The binder covers a largely helical face of a STAS domain-containing protein from Pseudomonadota. Exposed leucines and methionines lie beside a polar patch of threonine and glutamine, and around them are charged side chains and a loop bearing a tyrosine.

Target sequence: MPGDIDPGLLFIEGELTIYRAAELKAALLAAVSRAHAGGHALEVDLAGVTEIDTAGVQLLMLARRSALQLQRQLRLVAHSPAVLEVFELMDLAGWFGDPLLMAAGGNGGGRSVA

The starting design is an 83-residue minibinder that meets this face with three helices and their adjoining loops.

Starting sequence: MEFKYKKENGKEIAVIILDSGQEYYRVLGSLDHDKENQKILKEIINSSTPEEKKEVLKFVIKEAGKSGIYDEKETEDLLKDLN

Folding the sequences together gives this model.
């Protein structure tokens, strides 16, 4: 369930778009507050995101700003292909503190082969 | 990158002109509720230089603030983060 018992992790599934902006804004900001109260960074898992638009990107930017204002980090810990495409298109990897390098998604060179 | 504005059929339109000379038209006031407007925005960004991508993102943040997704403080904070 979204964020009610794990103060350091939020999963977002489905569309991260304008059509869900009010819902997701509330969920993200609540997750930031819970992570802050627990004394931890907020990790946001985007592996289940099927579609993202510029409103979705802005919601992530807003959540990161809110975490920083509370002296907490927001880290993106996984990226779906849809998220990677938009982040590359908008040149945002550096803005989020290397989300493409921090997650095991997108680049085959970081995957262990057995 | 240059922004111009005009009014057609009672709607305000932003004319976005890239340094390449490419022009795009975006209807204001109903932004980000329409998949067509999002498709046009992706085309603009895909044709933009890195500097132009920042300017487009600033433009979209301001338009989202006018639509009520963000309050005034949230809009100001997002714009500060882009520099």
């Amino acid at each position: 369930m979204p964020g009610d018992i794990d103060p350091g992790l939020l999963f977002i599934e489905g569309e991260l778009t304008i059509y869900r902006a009010a819902e997701l804004k509330a969920a993200l900001l609540a997750a930031v507050s819970r992570a802050h109260a627990g004394g931890h960074a907020l990790e946001v898992d985007l592996a289940g995101v099927t579609e993202i638009d510029t409103a979705g990107v802005q919601l992530l930017m807003l959540a990161r700003r809110s975490a920083l204002q509370l002296q907490r980090q927001l880290r993106l810990v996984a990226h779906s292909p849809a998220v990677l495409e938009v982040f590359e298109l908008m040149d945002l990897a550096g803005w989020f503190g290397d989300p493409l390098l921090m997650a095991a998604g997108g680049n085959g060179g970081g995957r262990s082969v057995a | 990158m240059e922004f111009k504005y005009k009014k057609e059929n009672g709607k305000e339109i932003a004319v976005i002109i890239l340094d390449s000379g490419q022009e795009y038209y975006r209807v204001l006031g109903s932004l980000d509720h329409d998949k067509e407007n999002q498709k046009i925005l992706k085309e603009i960004i895909n044709s933009s230089t890195p500097e132009e991508k920042k300017e487009v993102l600033k433009f979209v943040i301001k338009e989202a603030g006018k639509s009520g997704i963000y309050d005034e403080k949230e809009t100001e904070d997002l714009l500060k983060d882009l520099n």

All structures and outcomes here come from computed assessments of the interface, with no affinity ever measured. Each step makes one or two swaps in the baseline, the best design up to that point, and is compared with it. Swap positions always refer to the binder.

## Step 1: Position 77

The first swap is D to Y at position 77, in the third helix, where aspartate forms a salt bridge with target R65 and a hydrogen bond with target Q69. Predicted binding is essentially unchanged, and the baseline stays. Tyrosine lies against both residues and keeps the hydrogen bond, which may offset the lost charge pair.

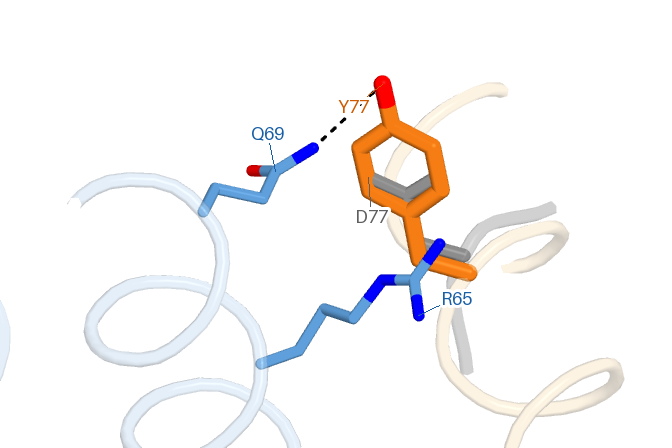
D to Y at position 77, with the old side chain gray, the new one orange, and target R65 and Q69 blue. The close-ups each come from a single predicted structure, whose polar contacts are dashed; a bond that most other predictions lack is treated as absent in the text.

## Step 2: Position 61

I to L at position 61 reshapes a second-helix side chain resting against target Q58. The variant is predicted to bind about as well and is set aside. Leucine also reaches target Q58, so the two isomers seem interchangeable in this background.

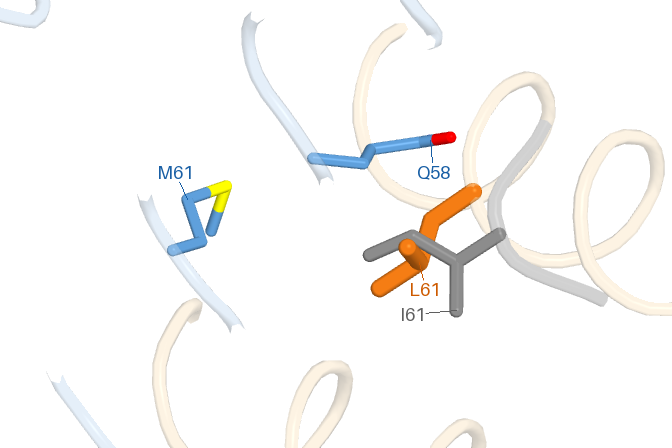
I to L at position 61, beside target Q58 and M61.

## Step 3: Position 55

E to K at position 55 reverses a charge in the second helix, at a site with no lasting target contact. The prediction hardly moves, and the baseline holds. Lysine does not engage the target either, which probably explains the indifference.

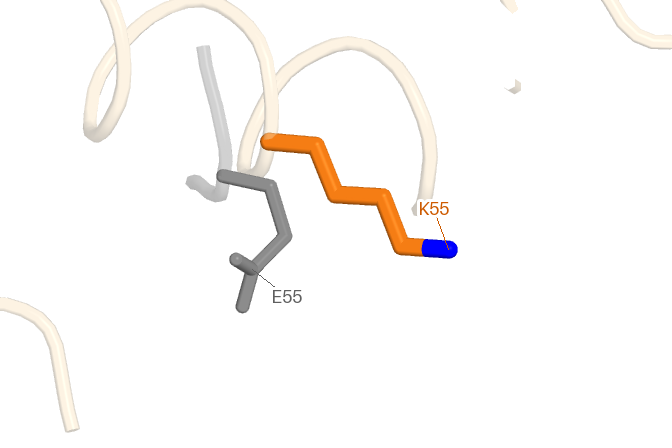
E to K at position 55, with no target residue near enough to draw.

## Step 4: Position 46

N to Y at position 46 puts an aromatic ring in the first helix, where asparagine touches target L89. Predicted binding stays level, so the swap is dropped. Tyrosine meets the same leucine, and its extra bulk finds no further partner.

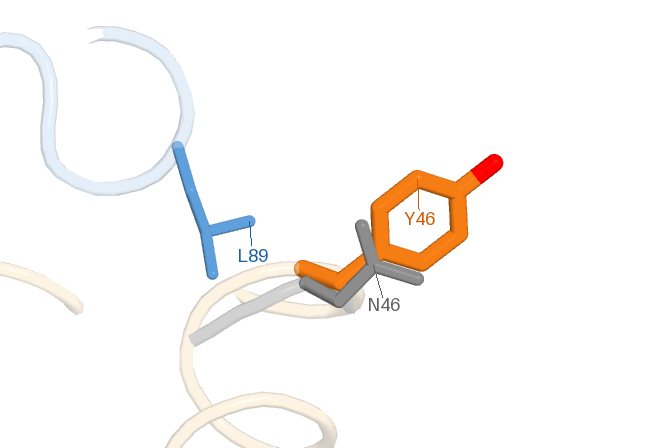
N to Y at position 46, next to target L89.

## Step 5: Positions 57 and 81

L to V at position 57 comes with D to E at position 81. The leucine touches target M61, while the aspartate pairs with target R65 and contacts target W95. Together the swaps leave predicted binding about the same, and neither is kept. Valine only grazes target M90, whereas glutamate forms salt bridges with target R64 and R65. A loss and a gain may cancel, or both swaps may be neutral.

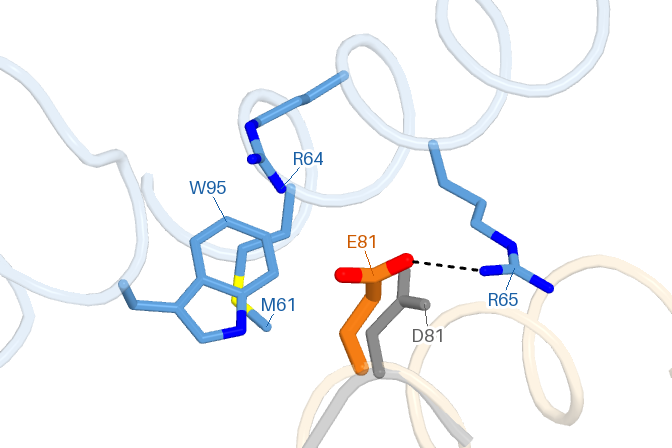
D to E at position 81, among target M61, R64, R65 and W95.

## Step 6: Position 46

N to K at position 46 replaces the asparagine beside target L89 with a long, positive side chain. This is predicted to boost binding, and the variant becomes the baseline. Lysine retains the leucine contact, and binder K53 gains a salt bridge with target D91. Since tyrosine made no difference here, the benefit may come from positive charge near the acidic target residues E85, E88 and D91.

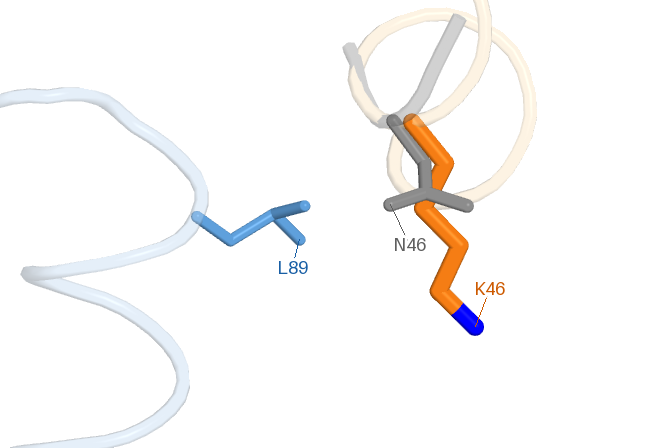
N to K at position 46, next to target L89.

## Step 7: Position 35

K to Y at position 35 replaces a first-helix lysine that contacts target Y19 and pairs with target E51. The design is predicted to bind much as before, and lysine stays. Tyrosine still leans on target Y19 but cannot form the salt bridge, suggesting that this charge pair is dispensable.

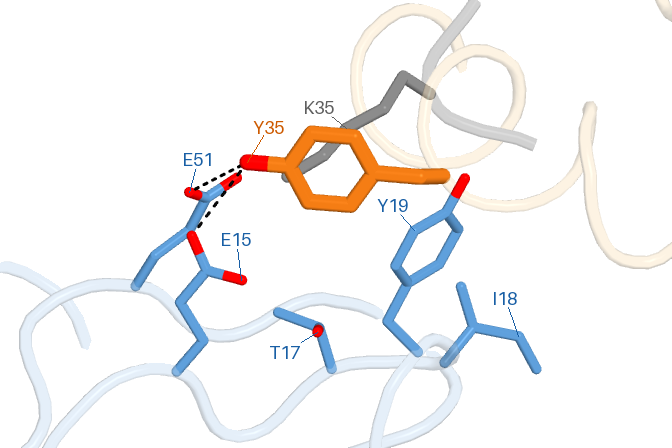
K to Y at position 35, with target E15, T17, I18, Y19 and E51.

## Step 8: Position 34

D to A at position 34 trims an acidic residue lying against target I18 and Y19. The variant is predicted to bind better and is carried forward. Alanine keeps the contact with target Y19, while binder L31 reaches target I18, binder V60 meets target T54, and binder K42 pairs with target E85. Removing a carboxylate from a partly hydrophobic loop plausibly lets the binder settle more comfortably, although some hydrogen bonding elsewhere is lost.

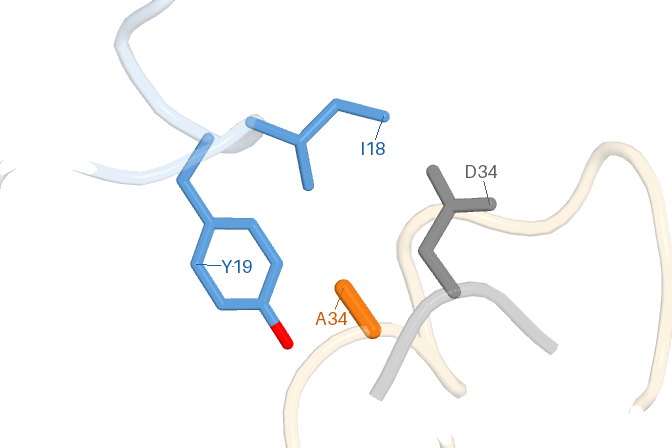
D to A at position 34, beside target I18 and Y19.

## Step 9: Position 78

L to F at position 78 enlarges a third-helix residue seated against target Q58, M61 and L62. The swap is predicted to boost binding and joins the baseline. Phenylalanine has the same partners, and a few contacts elsewhere fade. Its broad ring may cover this largely nonpolar patch more fully, though the contacts alone do not explain the gain.

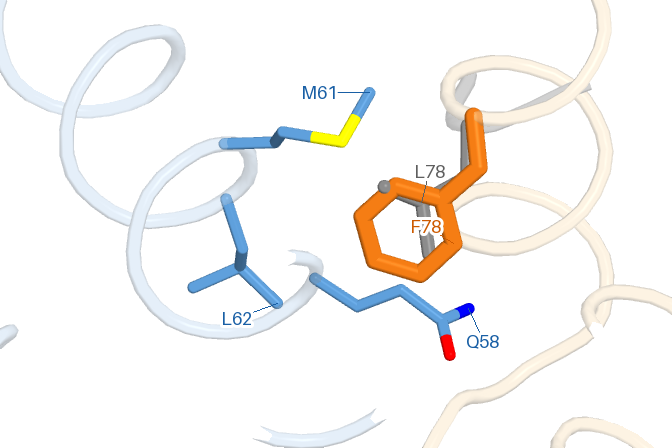
L to F at position 78, against target Q58, M61 and L62.

## Step 10: Position 64

A to D at position 64 introduces a carboxylate in the second helix, where alanine just brushes target Q58. Predicted binding is about equal, so the baseline is retained. Aspartate hydrogen-bonds to target T54 and Q58 and to the backbone of target A55. The cost of stripping water from the charge may use up what these bonds provide.

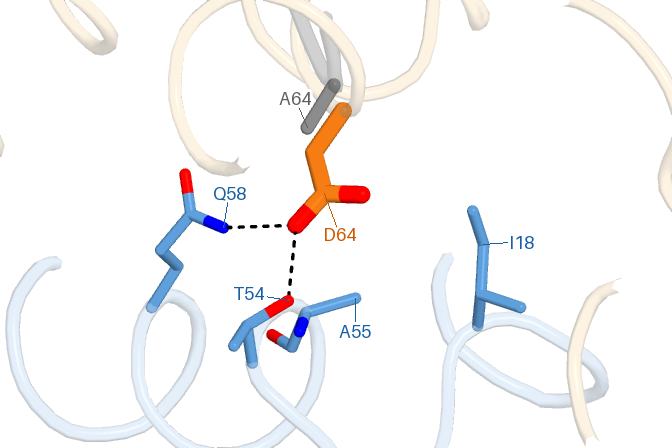
A to D at position 64, with target I18, T54, A55 and Q58.

## Step 11: Positions 61 and 77

I to A at position 61 is paired with D to T at position 77. In this baseline the isoleucine only skims target Q58, and the aspartate forms a salt bridge with target R65. The pair is predicted to diminish binding and is discarded. Alanine remains marginal, threonine touches target R65 without a charge pair, and binder F78 loses target L62. Looser packing, the missing charge or both could be responsible.

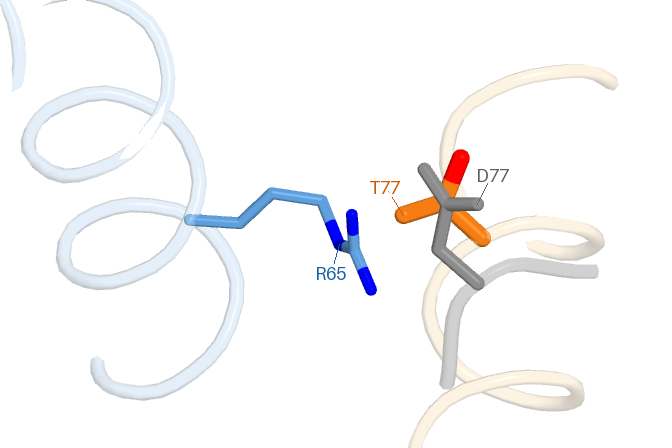
D to T at position 77, beside target R65.

## Step 12: Position 53

K to R at position 53 alters a second-helix lysine that bonds to the backbone of target L89 and pairs with target D91. There is no appreciable change in predicted binding, and lysine is retained. Arginine makes only glancing contact with target L89, M90 and D91. Positive charge in this area may matter more than those particular bonds.

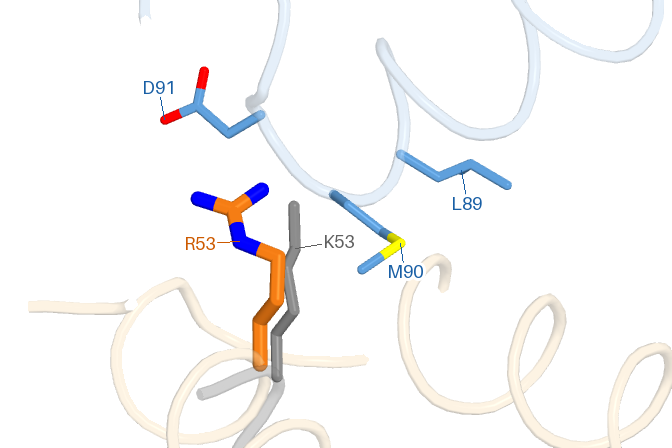
K to R at position 53, near target L89, M90 and D91.

## Step 13: Positions 45 and 64

I to L at position 45 accompanies A to D at position 64. The first-helix isoleucine rests on target L89, and the alanine lies at the edge of target Q58. This design is predicted to bind better, and both swaps enter the baseline.

Leucine keeps the contact with target L89, and aspartate again bonds to target T54, A55 and Q58. Binder I61 closes against target Q58, and binder Y70 against target A55. Because aspartate alone was neutral on the same baseline, leucine appears to contribute, either through its own fit or in cooperation with the polar network.

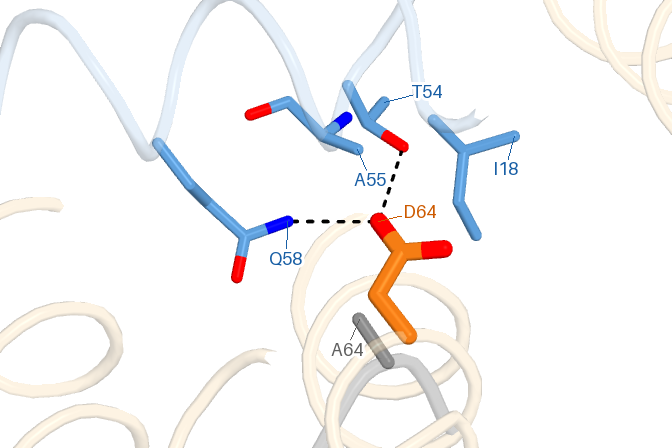
A to D at position 64 in the paired variant, with target I18, T54, A55 and Q58.

## Step 14: Position 18

L to K at position 18 adds a charge to the binder's second strand, where leucine has no persistent target contact. Predicted binding holds steady, and the swap is not adopted. Lysine also stays clear of the target, the likely reason it has so little effect.

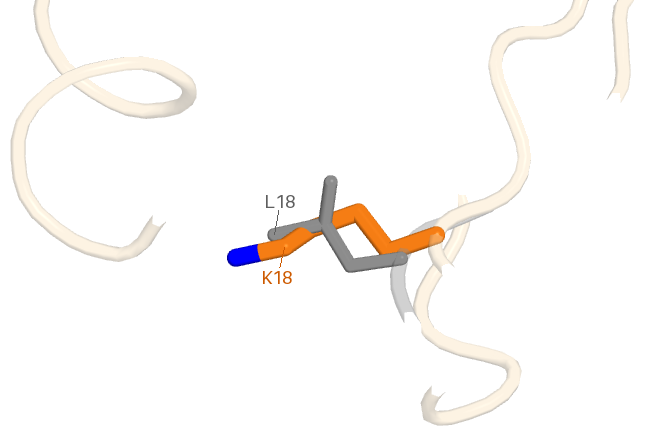
L to K at position 18, with no target residue within drawing range.

## Step 15: Positions 61 and 74

I to L at position 61 is combined with E to D at position 74. The isoleucine contacts target Q58, while the third-helix glutamate pairs with target K25 and lies along target L62. The variant is predicted to bind worse, so the baseline stands.

Aspartate keeps the salt bridge but loses target L62, leucine turns to target T54, and binder D64 loses its bonds to target A55 and Q58. The shorter acid is a reasonable suspect because leucine was tolerated in step 2, but that background lacked binder D64.

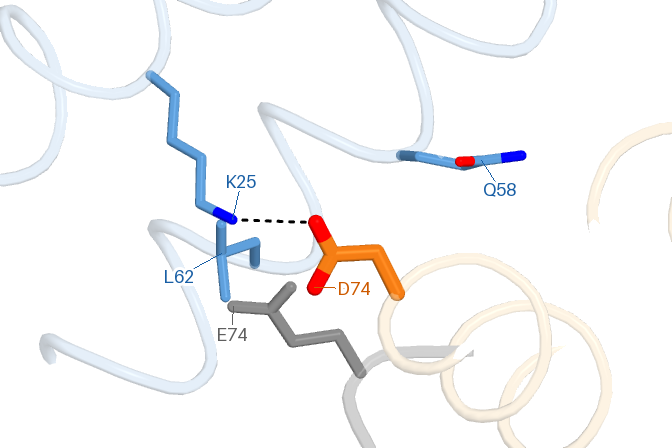
E to D at position 74, with target K25, Q58 and L62.

## Step 16: Positions 61 and 74

I to Y at position 61 and E to S at position 74 alter the same contacts, with target Q58 and with target K25 and L62, respectively. The combination is predicted to diminish binding sharply and is not kept. The binder shifts, tyrosine meets target T54, and serine has no stable partner. Binder D64 again loses its bonds to target A55 and Q58. Crowding by the ring and loss of the glutamate are both plausible causes.

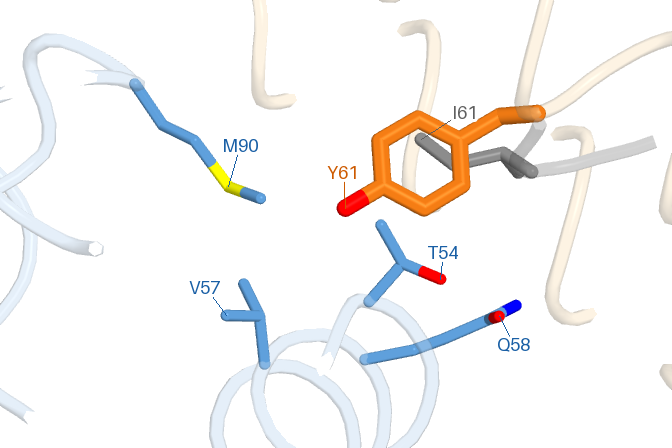
I to Y at position 61, among target T54, V57, Q58 and M90.

## Step 17: Position 78

F to S at position 78 puts a small polar residue in place of the ring covering target Q58, M61 and L62. The design is predicted to bind far worse, and phenylalanine stays. Serine makes no sustained contact, and the binder adopts a different placement. With leucine ranking between serine and phenylalanine, this site appears to be an anchor that rewards hydrophobic bulk.

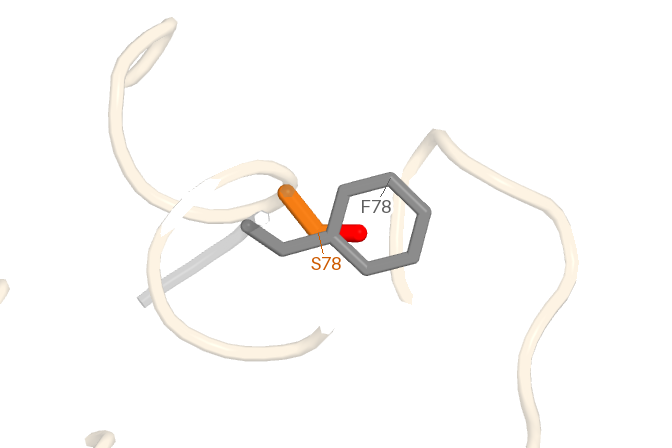
F to S at position 78, with the old binder overlaid on the new pose and no target residue near enough to draw.

## Step 18: Positions 67 and 77

S to V at position 67 comes with D to Y at position 77. The second-helix serine grazes target I18, and the aspartate pairs with target R65. These swaps are predicted to diminish binding greatly, and both are dropped.

Valine lightly touches target I18 and A21, and tyrosine rests on target R65 without a salt bridge. The binder moves, and its D64 loses the bonds to target T54 and A55. Tyrosine was neutral in step 1, which hints that branched valine fits poorly, but the changed background leaves the cause uncertain.

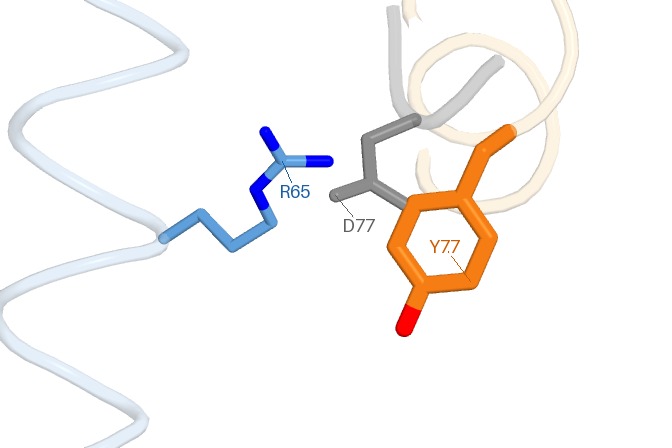
D to Y at position 77, beside target R65.

## Step 19: Positions 42 and 53

K to I at position 42 and K to H at position 53 replace lysines that pair with target E85 and D91, respectively, and both contact target L89. The variant is predicted to bind much worse and is set aside. Both salt bridges vanish, leaving isoleucine against target L89 and histidine scarcely reaching it. Given the tolerance for arginine at position 53, loss of positive charge along this acidic edge is a likely cause, though neither swap is tested alone.

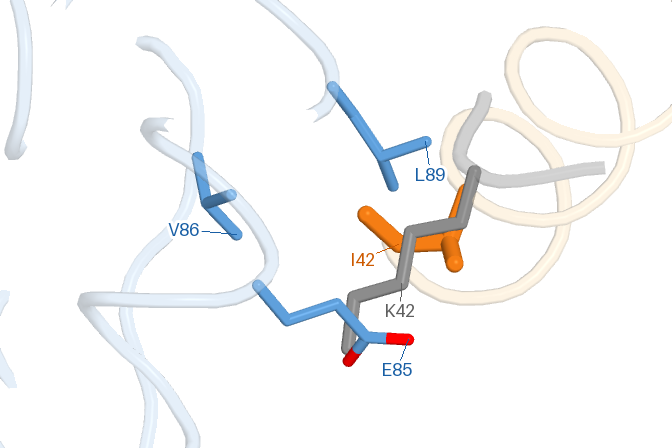
K to I at position 42, with target E85, V86 and L89.

## The resulting design

The best design is the baseline from step 13, which is predicted to bind far better than the start. It carries D to A at position 34, I to L at position 45, N to K at position 46, A to D at position 64, and L to F at position 78.

Final sequence: MEFKYKKENGKEIAVIILDSGQEYYRVLGSLDHAKENQKILKEILKSSTPEEKKEVLKFVIKEDGKSGIYDEKETEDFLKDLN

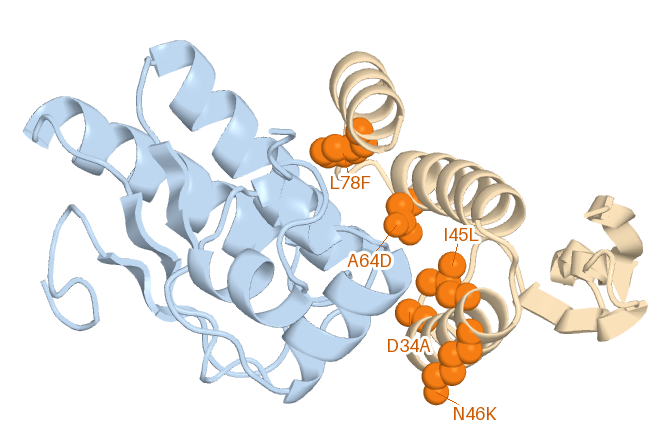
The final complex, with the target pale blue, the binder pale orange, and side chains that differ from the start as orange spheres.

## What the target favors

The predictions favor a large hydrophobic residue at binder position 78, over target M61 and L62, with phenylalanine the best of those tried. Around target L89 and its acidic neighbors, they favor positive side chains at binder positions 42, 46 and 53. A small, uncharged residue at position 34 suits the loop bearing target Y19. Leucine at position 45 is favored together with aspartate at position 64, which bonds to target T54, A55 and Q58. Paired swaps also support, less directly, a medium aliphatic residue at position 61 and a glutamate at position 74 that spans target K25 and L62.

The clearest thing to avoid is a small polar residue at position 78. The predictions also disfavor removing the lysines at positions 42 and 53 together, shortening position 74 while reshaping position 61, and combining loss of the acid at position 77 with alanine at position 61 or valine at position 67. Adding lysine away from the interface, at position 18 or 55, brings no predicted benefit.